Mutational analysis of a nanobody against a bacterial DUF1330 domain-containing protein

The target was a bacterial DUF1330 domain-containing protein, with the sequence: MATYLVGHIRIKDAILWQQYVDGVRESLRAFAAEVVFRGAKTAVLAGEHPYEQVVLIHFADQAMLQQWFSSQEYQSLIPLRDRAAEVMIASYEG

The starting nanobody (VHH), numbered sequentially along its chain, was: QVQLVESGGGLVQPGGSLRLSCVASGFTVRDFIMNWFRQAPGKEREFVAGVFSGDGFTYYADSVKGRFTVSRDDAKNTVYLQMNSLKPEDTGVYYCKRLALGDLPGLWGQGTQVTVSS

In silico complex, binder last:
């Protein structure tokens, strides 16, 4: 079952955020994952949504996403991520 | 040409100390996030410690917090890992890594062996 990671981002430090993005791109190489979409919020059409940007990453299945997320290479980026931004990250099946 | 050269590894008894060096050539370490990783035989490389570009904020894996200190000497273009209170489980090859930045790829050094044994 195809799995998508959806990350919602409010950037605190744009330079560190770009370094995080670059590190994530490198870490995804072994997991056959693809960034499908990256964009900026233009409006809230209903409800509440305080984040400013979104990323969608495709994985073959939930196991591949879990393996990447728990990998030492990705985990080493989390201190950078948290200094660079406030995030909410969730996974979905479709 | 860019490279990272680690040194300072060796054989040490439990409870001992070592200081590793990672000398960079071809780029300025201050401009990059620099990490230390280690690899025990038969295991994947695991994160140990890192230092941010610029202000030099440091961060550590839980397994080494309070025992290891990463630092950066900009004048010598060198990153250090001070390892205290060493344990047998710290044994492995220690690698310096420059994280990717824009079009500049990540870079690994060749590694230096640390063996903690009585």

All structures here were modeled, and every statement about binding is a prediction drawn from those models, not a measurement.

(1) The first design introduced Y59R into CDR2 of the starting nanobody, where Tyr59 packed against Pro79 of the target. The predicted effect was strongly negative, and the starting sequence remained the parent. The variant could not be placed on the target with confidence. An aromatic ring offers a flat face to a proline, which a flexible, charged arginine probably could not reproduce.

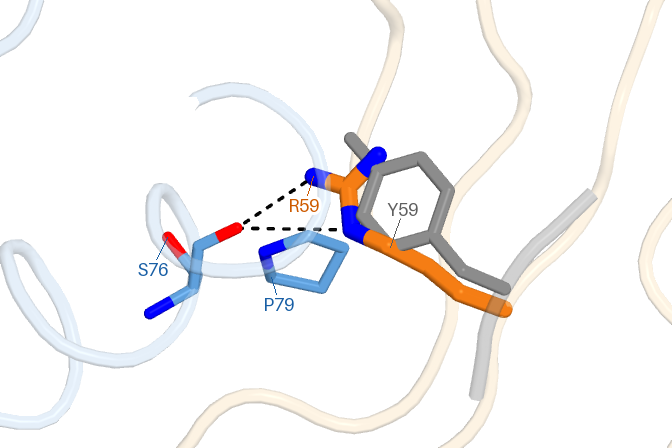
Y59R beside target Ser76 and Pro79, with the old side chain in gray, the new one in orange and target residues in blue. Dashes in these pictures mark polar contacts in a single prediction; only those that persist from model to model count as bonds in the text.

(2) The mutation I33A shortened a CDR1 side chain that lay against the target's Gln19 and Leu80. It was predicted to be advantageous, and this design became the parent. Ala33 still contacted Gln19 but no longer reached Leu80 in this model. A gain from removing nonpolar bulk suggests that isoleucine had been too large for the space between these helical residues.

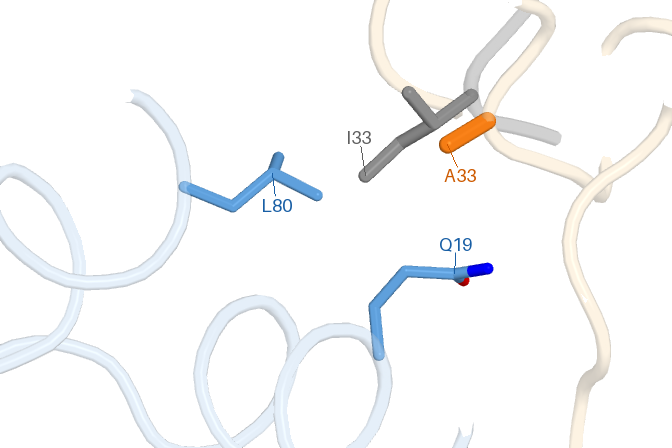
I33A with target Gln19 and Leu80.

(3) In CDR3, L101Q replaced a leucine that only grazed Gln19 and Asp22 of the target. The mutation was predicted to be tolerated, with essentially no change, and the parent was kept. Gln101 brushed the same residues just as lightly. The hydrophobic character of the leucine therefore seemed to contribute little.

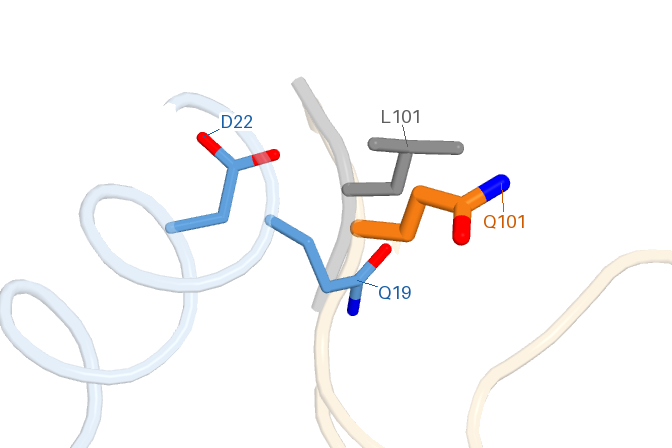
L101Q with target Gln19 and Asp22.

(4) The next design carried F57L, at a CDR2 position where phenylalanine rested on the target's Arg83. It was expected to be a much stronger binder and was adopted as the parent. Leu57 maintained the packing on Arg83, and the nanobody's Ser53 gained a hydrogen bond to target Gln19. The smaller side chain may have let CDR2 settle more favorably while still covering the aliphatic part of the arginine.

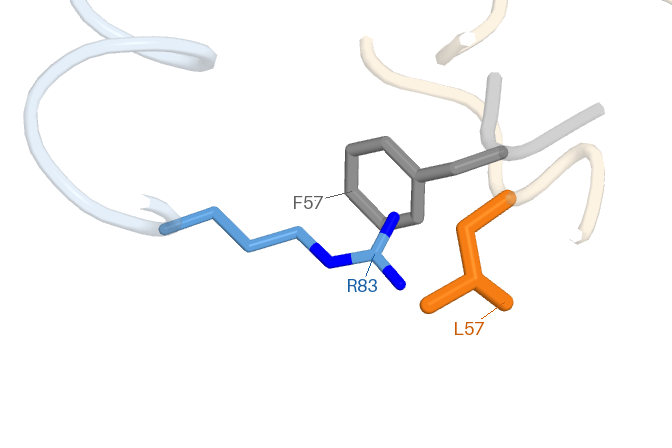
F57L with target Arg83.

(5) A33R placed a long, basic side chain in CDR1, where Ala33 touched target Leu80 in the current parent. The mutation was predicted to be severely damaging and was discarded. No reliable binding pose emerged. Arginine probably demanded more room than the site offered, and would also have brought a charge up against a nonpolar leucine.

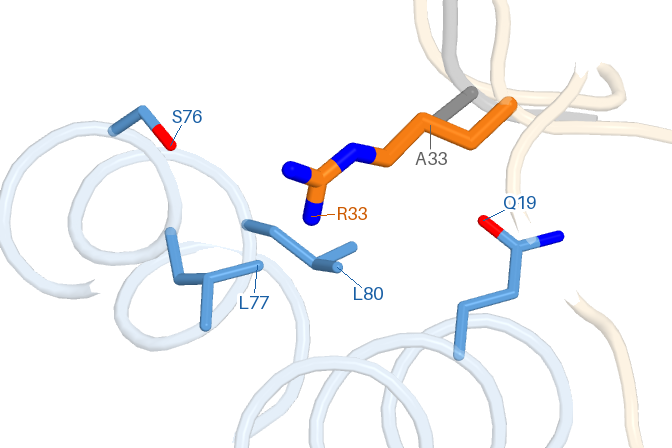
A33R among target Gln19, Ser76, Leu77 and Leu80.

(6) Lys97 in CDR3 formed salt bridges with the target's Glu26 and Glu73, and K97N exchanged it for a short, neutral amide. This was predicted to destabilize the complex greatly, so lysine was retained. Asn97 made no persistent contact with the target. Other CDR3 residues gained contacts, Leu99 with target Gly23, Ala100 with Glu26 and the Gly102 backbone with Arg25, but these apparently could not replace a positive charge between the glutamates.

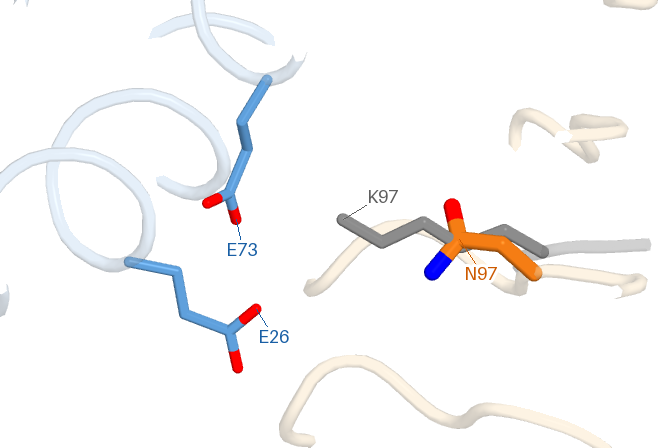
K97N with target Glu26 and Glu73.

(7) A33I restored the original isoleucine in place of the alanine touching target Leu80, now with Leu57 present. The design was expected to be a weaker binder than the parent and was set aside. Ile33 again packed on Gln19 and Leu80, but the nanobody lost the contact of Phe52 with target Pro79, the hydrogen bond from Ser53 to Gln19 and the salt bridge from Lys97 to Glu26. Such scattered losses suggest that bulk at position 33 kept other parts of the nanobody from seating closely.

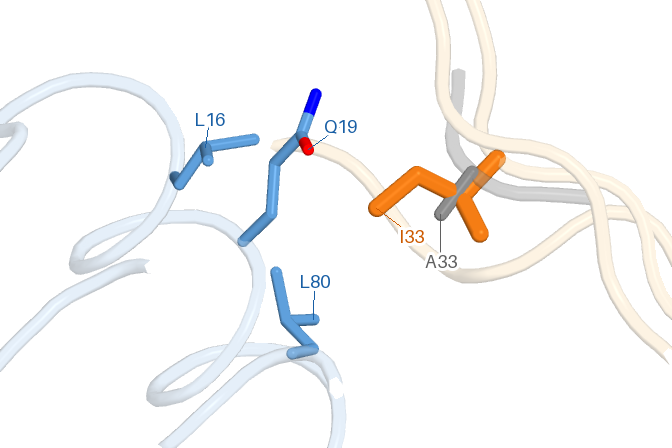
A33I with target Leu16, Gln19 and Leu80.

(8) L101P put proline into CDR3, replacing a leucine that in this parent lay against target Gln19. The predicted effect was positive, and the design became the new parent, carrying I33A and F57L with it. Pro101 itself only skimmed target Asp22, but its neighbors rearranged. Ala100 moved its packing from Asp22 to Glu26, the Gly102 backbone gained a hydrogen bond to target Arg25, and Asp103 formed a salt bridge with that arginine. Proline restricts the backbone, so the benefit plausibly came from the shape it gave the loop.

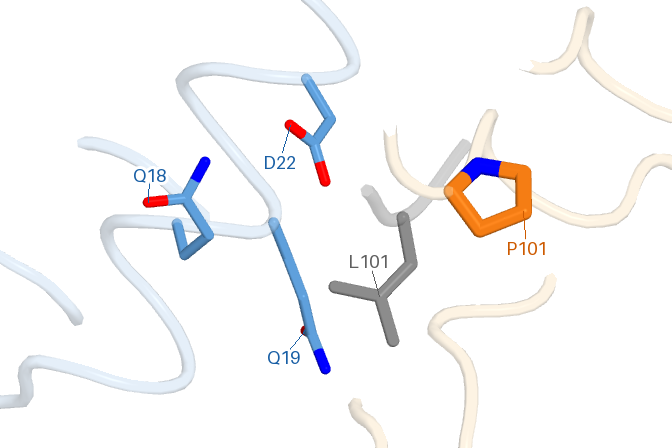
L101P beside target Gln18, Gln19 and Asp22.

(9) In CDR2, S53Q lengthened the polar residue that was hydrogen-bonded to the target's Gln19. The mutation was predicted to be damaging and was not kept. Gln53 preserved a hydrogen bond to Gln19 and also packed against it, so the contacts alone did not explain the result. A longer, more flexible side chain may have paid more to hold the same interaction.

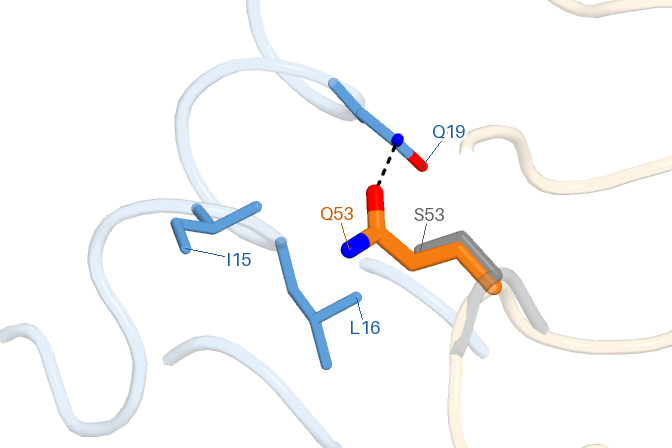
S53Q with target Ile15, Leu16 and Gln19.

(10) P101K substituted lysine for the CDR3 proline, which made only marginal contact with target Asp22. A much weaker binder was expected, and Pro101 stayed. Lys101 was equally peripheral and formed no salt bridge with Asp22, while the one between the nanobody's Asp103 and target Arg25 disappeared. Losing the proline probably relaxed the loop, and a positive charge near Arg25 may have added to the cost.

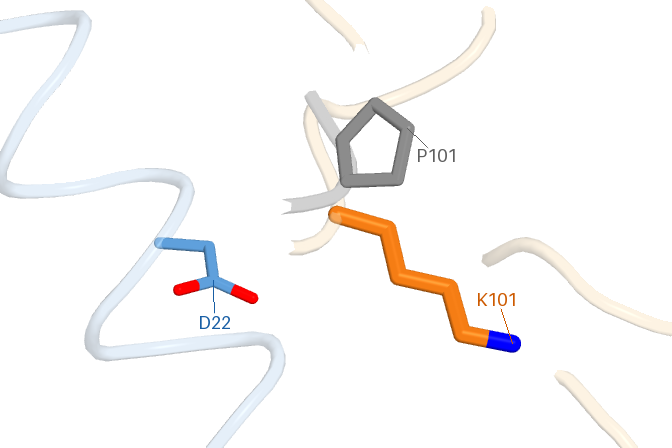
P101K with target Asp22.

(11) K97D reversed the charge of the CDR3 lysine that paired with target Glu26 and Glu73. The predicted effect was strongly negative, leaving the parent unchanged. The model gave no trustworthy arrangement of the complex. In the parent's pose, aspartate would have faced an acidic patch, most likely turning attraction into repulsion.

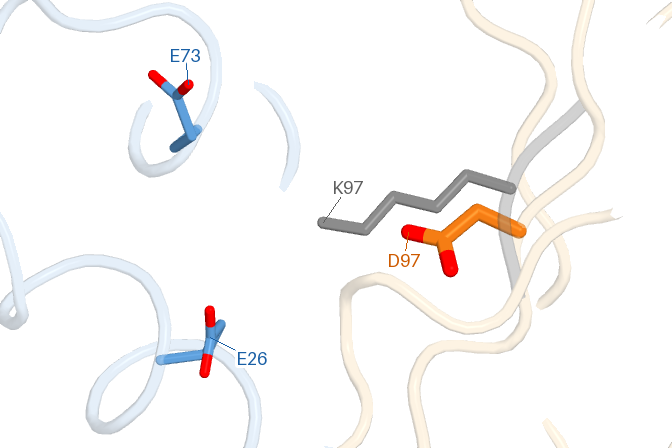
K97D with target Glu26 and Glu73.

(12) With A33L, leucine took the place of the CDR1 alanine, which in this parent just brushed target Gln19. The mutation was predicted to destabilize the complex substantially and was rejected. Leu33 reached target Leu80, and the nanobody's Leu99 gained contact with Gly23. However, Leu99 left target Leu77, and framework Phe37 left Ser76. As with isoleucine, a local hydrophobic contact seemed to come at the expense of the wider fit.

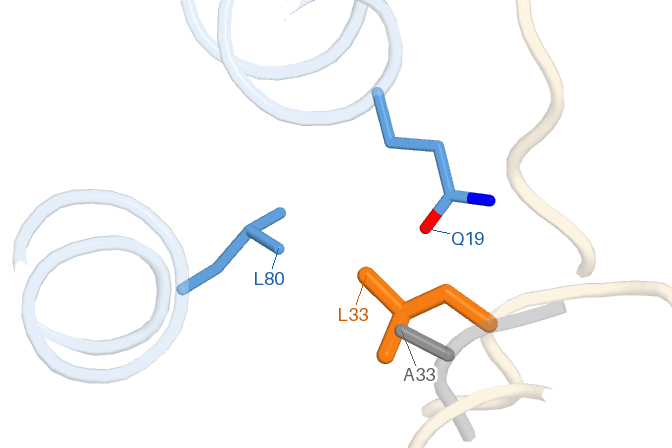
A33L with target Gln19 and Leu80.

(13) S53A removed the hydroxyl group from the CDR2 serine that hydrogen-bonded to target Gln19. This was predicted to be highly damaging, and serine was retained. Ala53 hardly contacted Gln19, and the nanobody's Ala100 also lost its packing on target Glu26. Together with the milder penalty for glutamine, this suggested that the hydrogen bond mattered and was best supplied by a short side chain.

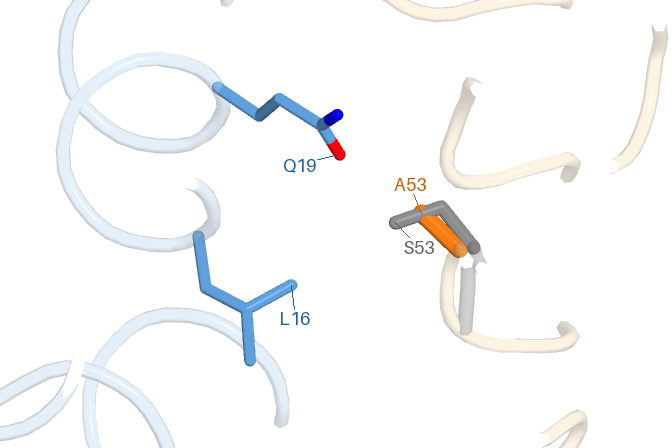
S53A with target Leu16 and Gln19.

(14) K97T introduced a small, branched, uncharged residue in place of the lysine bridging target Glu26 and Glu73. The design was expected to be a far weaker binder and was dropped. Its position on the target could not be established with confidence. Asparagine, aspartate and threonine all lack the reach and positive charge of lysine, which probably explains their shared outcome.

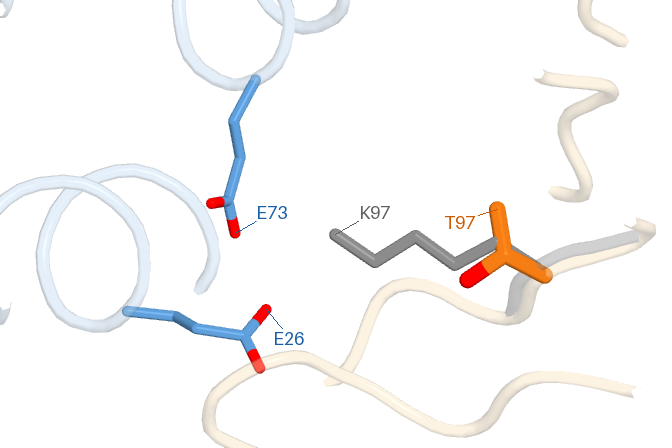
K97T laid onto the parent's pose, with target Glu26 and Glu73.

(15) G102N added a side chain to the CDR3 glycine whose backbone hydrogen-bonded to the target's Asp22 and Arg25. The predicted effect was negative, so the parent stood. Asn102 kept these backbone bonds, and no lost contact accounted for the decline. The loop may have needed a conformation that glycine adopts more easily than other residues.

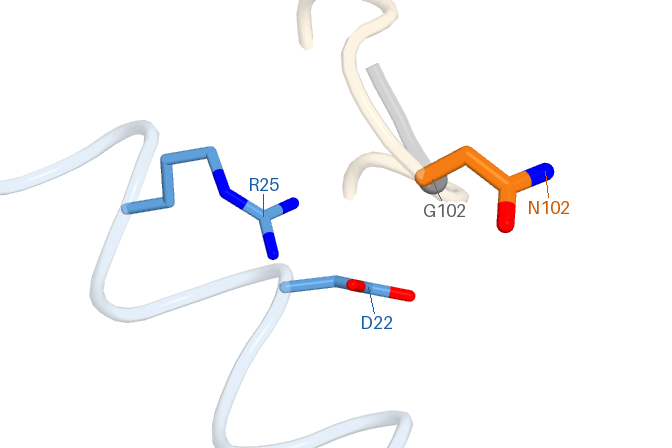
G102N with target Asp22 and Arg25.

(16) In CDR1, N35S shortened an asparagine that lay in slight contact with target Ser76. It was predicted to destabilize the complex and was not carried forward. Ser35 had no lasting contact with the target, although the nanobody's Leu99 gained packing on target Gln19 and Gly23. So faint a lost contact was a weak explanation, and Asn35 may instead have helped to position CDR3.

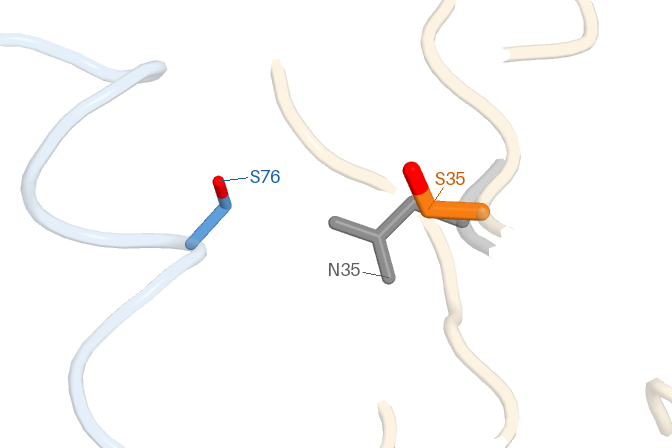
N35S with target Ser76.

(17) L99F enlarged the CDR3 leucine that packed against the target's Leu77. The mutation was predicted to be very damaging, and leucine was kept. Phe99 contacted Leu80 as well as Leu77, and the backbone of the nanobody's Ala33 gained a hydrogen bond to target Gln19. These added contacts did not account for the penalty, though the rigid ring may have crowded the same region around Leu80 that disfavored bulk at position 33.

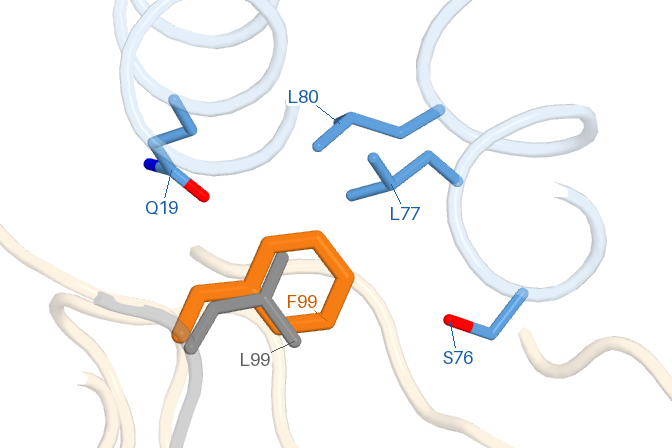
L99F among target Gln19, Ser76, Leu77 and Leu80.

(18) G102Y placed an aromatic residue at the CDR3 glycine bonded through its backbone to target Asp22 and Arg25. This design was expected to be a weaker binder, and it did not replace the parent. The backbone hydrogen bonds persisted, and the tyrosine ring found no partner. That side chains as different as asparagine and tyrosine behaved alike supported a conformational preference for glycine.

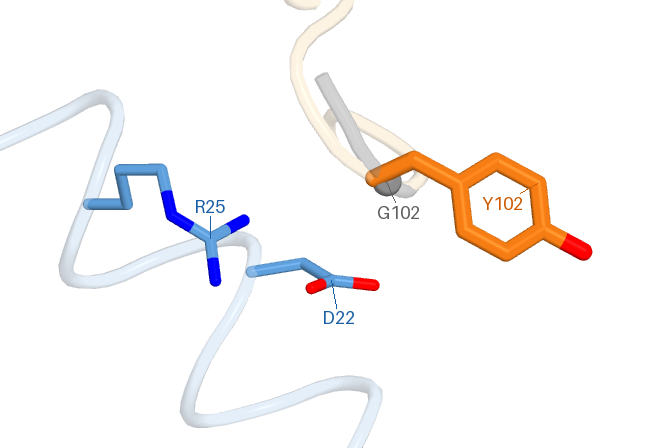
G102Y with target Asp22 and Arg25.

(19) F52L replaced the CDR2 phenylalanine that lay across Pro79, Leu80 and Arg83 of the target. The predicted effect was large and negative, and the mutation was discarded. Leu52 still met Leu80 and Arg83 but no longer reached Pro79, and a new backbone hydrogen bond from the nanobody's Asp31 to target Gln19 did not compensate. The broad ring was probably needed to span this stretch of helix, unlike at position 57, where the side chain met only Arg83.

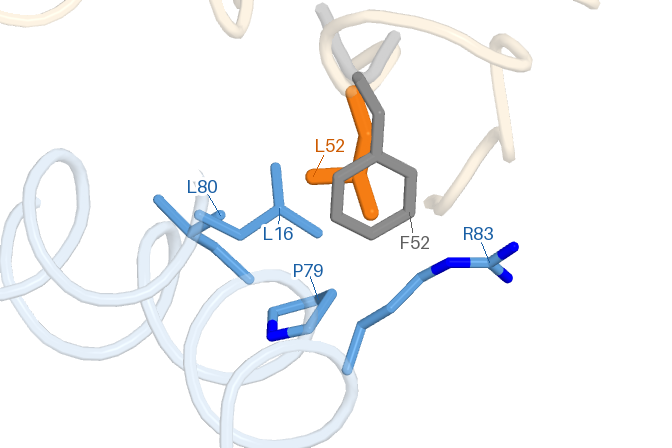
F52L with target Leu16, Pro79, Leu80 and Arg83.

The best design overall was design 8, which combined I33A, F57L and L101P. It had a confidently modeled interface and was predicted to be a much stronger binder than the starting nanobody. Its sequence was: QVQLVESGGGLVQPGGSLRLSCVASGFTVRDFAMNWFRQAPGKEREFVAGVFSGDGLTYYADSVKGRFTVSRDDAKNTVYLQMNSLKPEDTGVYYCKRLAPGDLPGLWGQGTQVTVSS

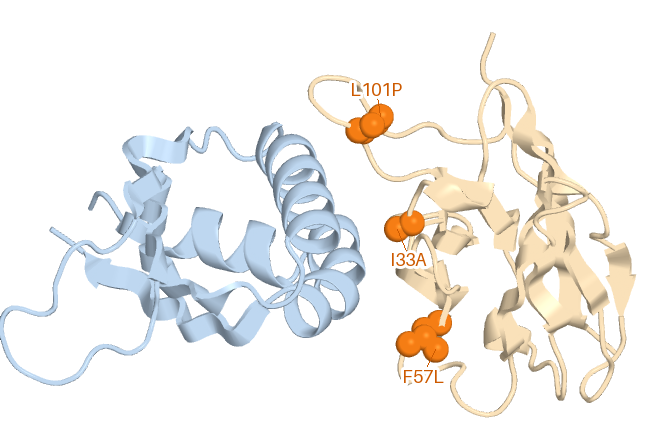
The final complex, with the target in pale blue, the nanobody in pale orange and side chains that differ from the start as orange spheres.

Taken together, the predictions favored a nanobody that met the target's helices with complementary charge and closely fitted packing. They favored a long, basic residue, Lys97, against target Glu26 and Glu73, and aromatic rings at positions 52 and 59 over the surface around Pro79. Leucine was preferred to phenylalanine at position 57, on target Arg83, and at position 99, on Leu77. Near target Gln19, the models favored a very small Ala33 and a short hydrogen-bonding Ser53, and they preferred asparagine to serine at position 35. In CDR3, Pro101 and Gly102 appeared to present the backbone to target Asp22 and Arg25.

Other nanobody residues contributed contacts but were never varied, so their preferences remained unknown. Asp55 paired with target Arg83 and Asp103 with Arg25, while Ala100 and the Gly106 backbone met Glu26. Framework residues Phe37, Glu46 and Phe47 covered the patch formed by target Gln72 and Ser76.

The predictions argued against removing the charge at position 97, the ring at 52 or 59, or the hydrogen bond at 53. They also disfavored bulk at 33 or 99, lysine at 101 and a side chain at 102. Around target Gln19 and Leu80 in particular, larger side chains added contacts yet lowered predicted binding, so the models favored close fit over additional bulk.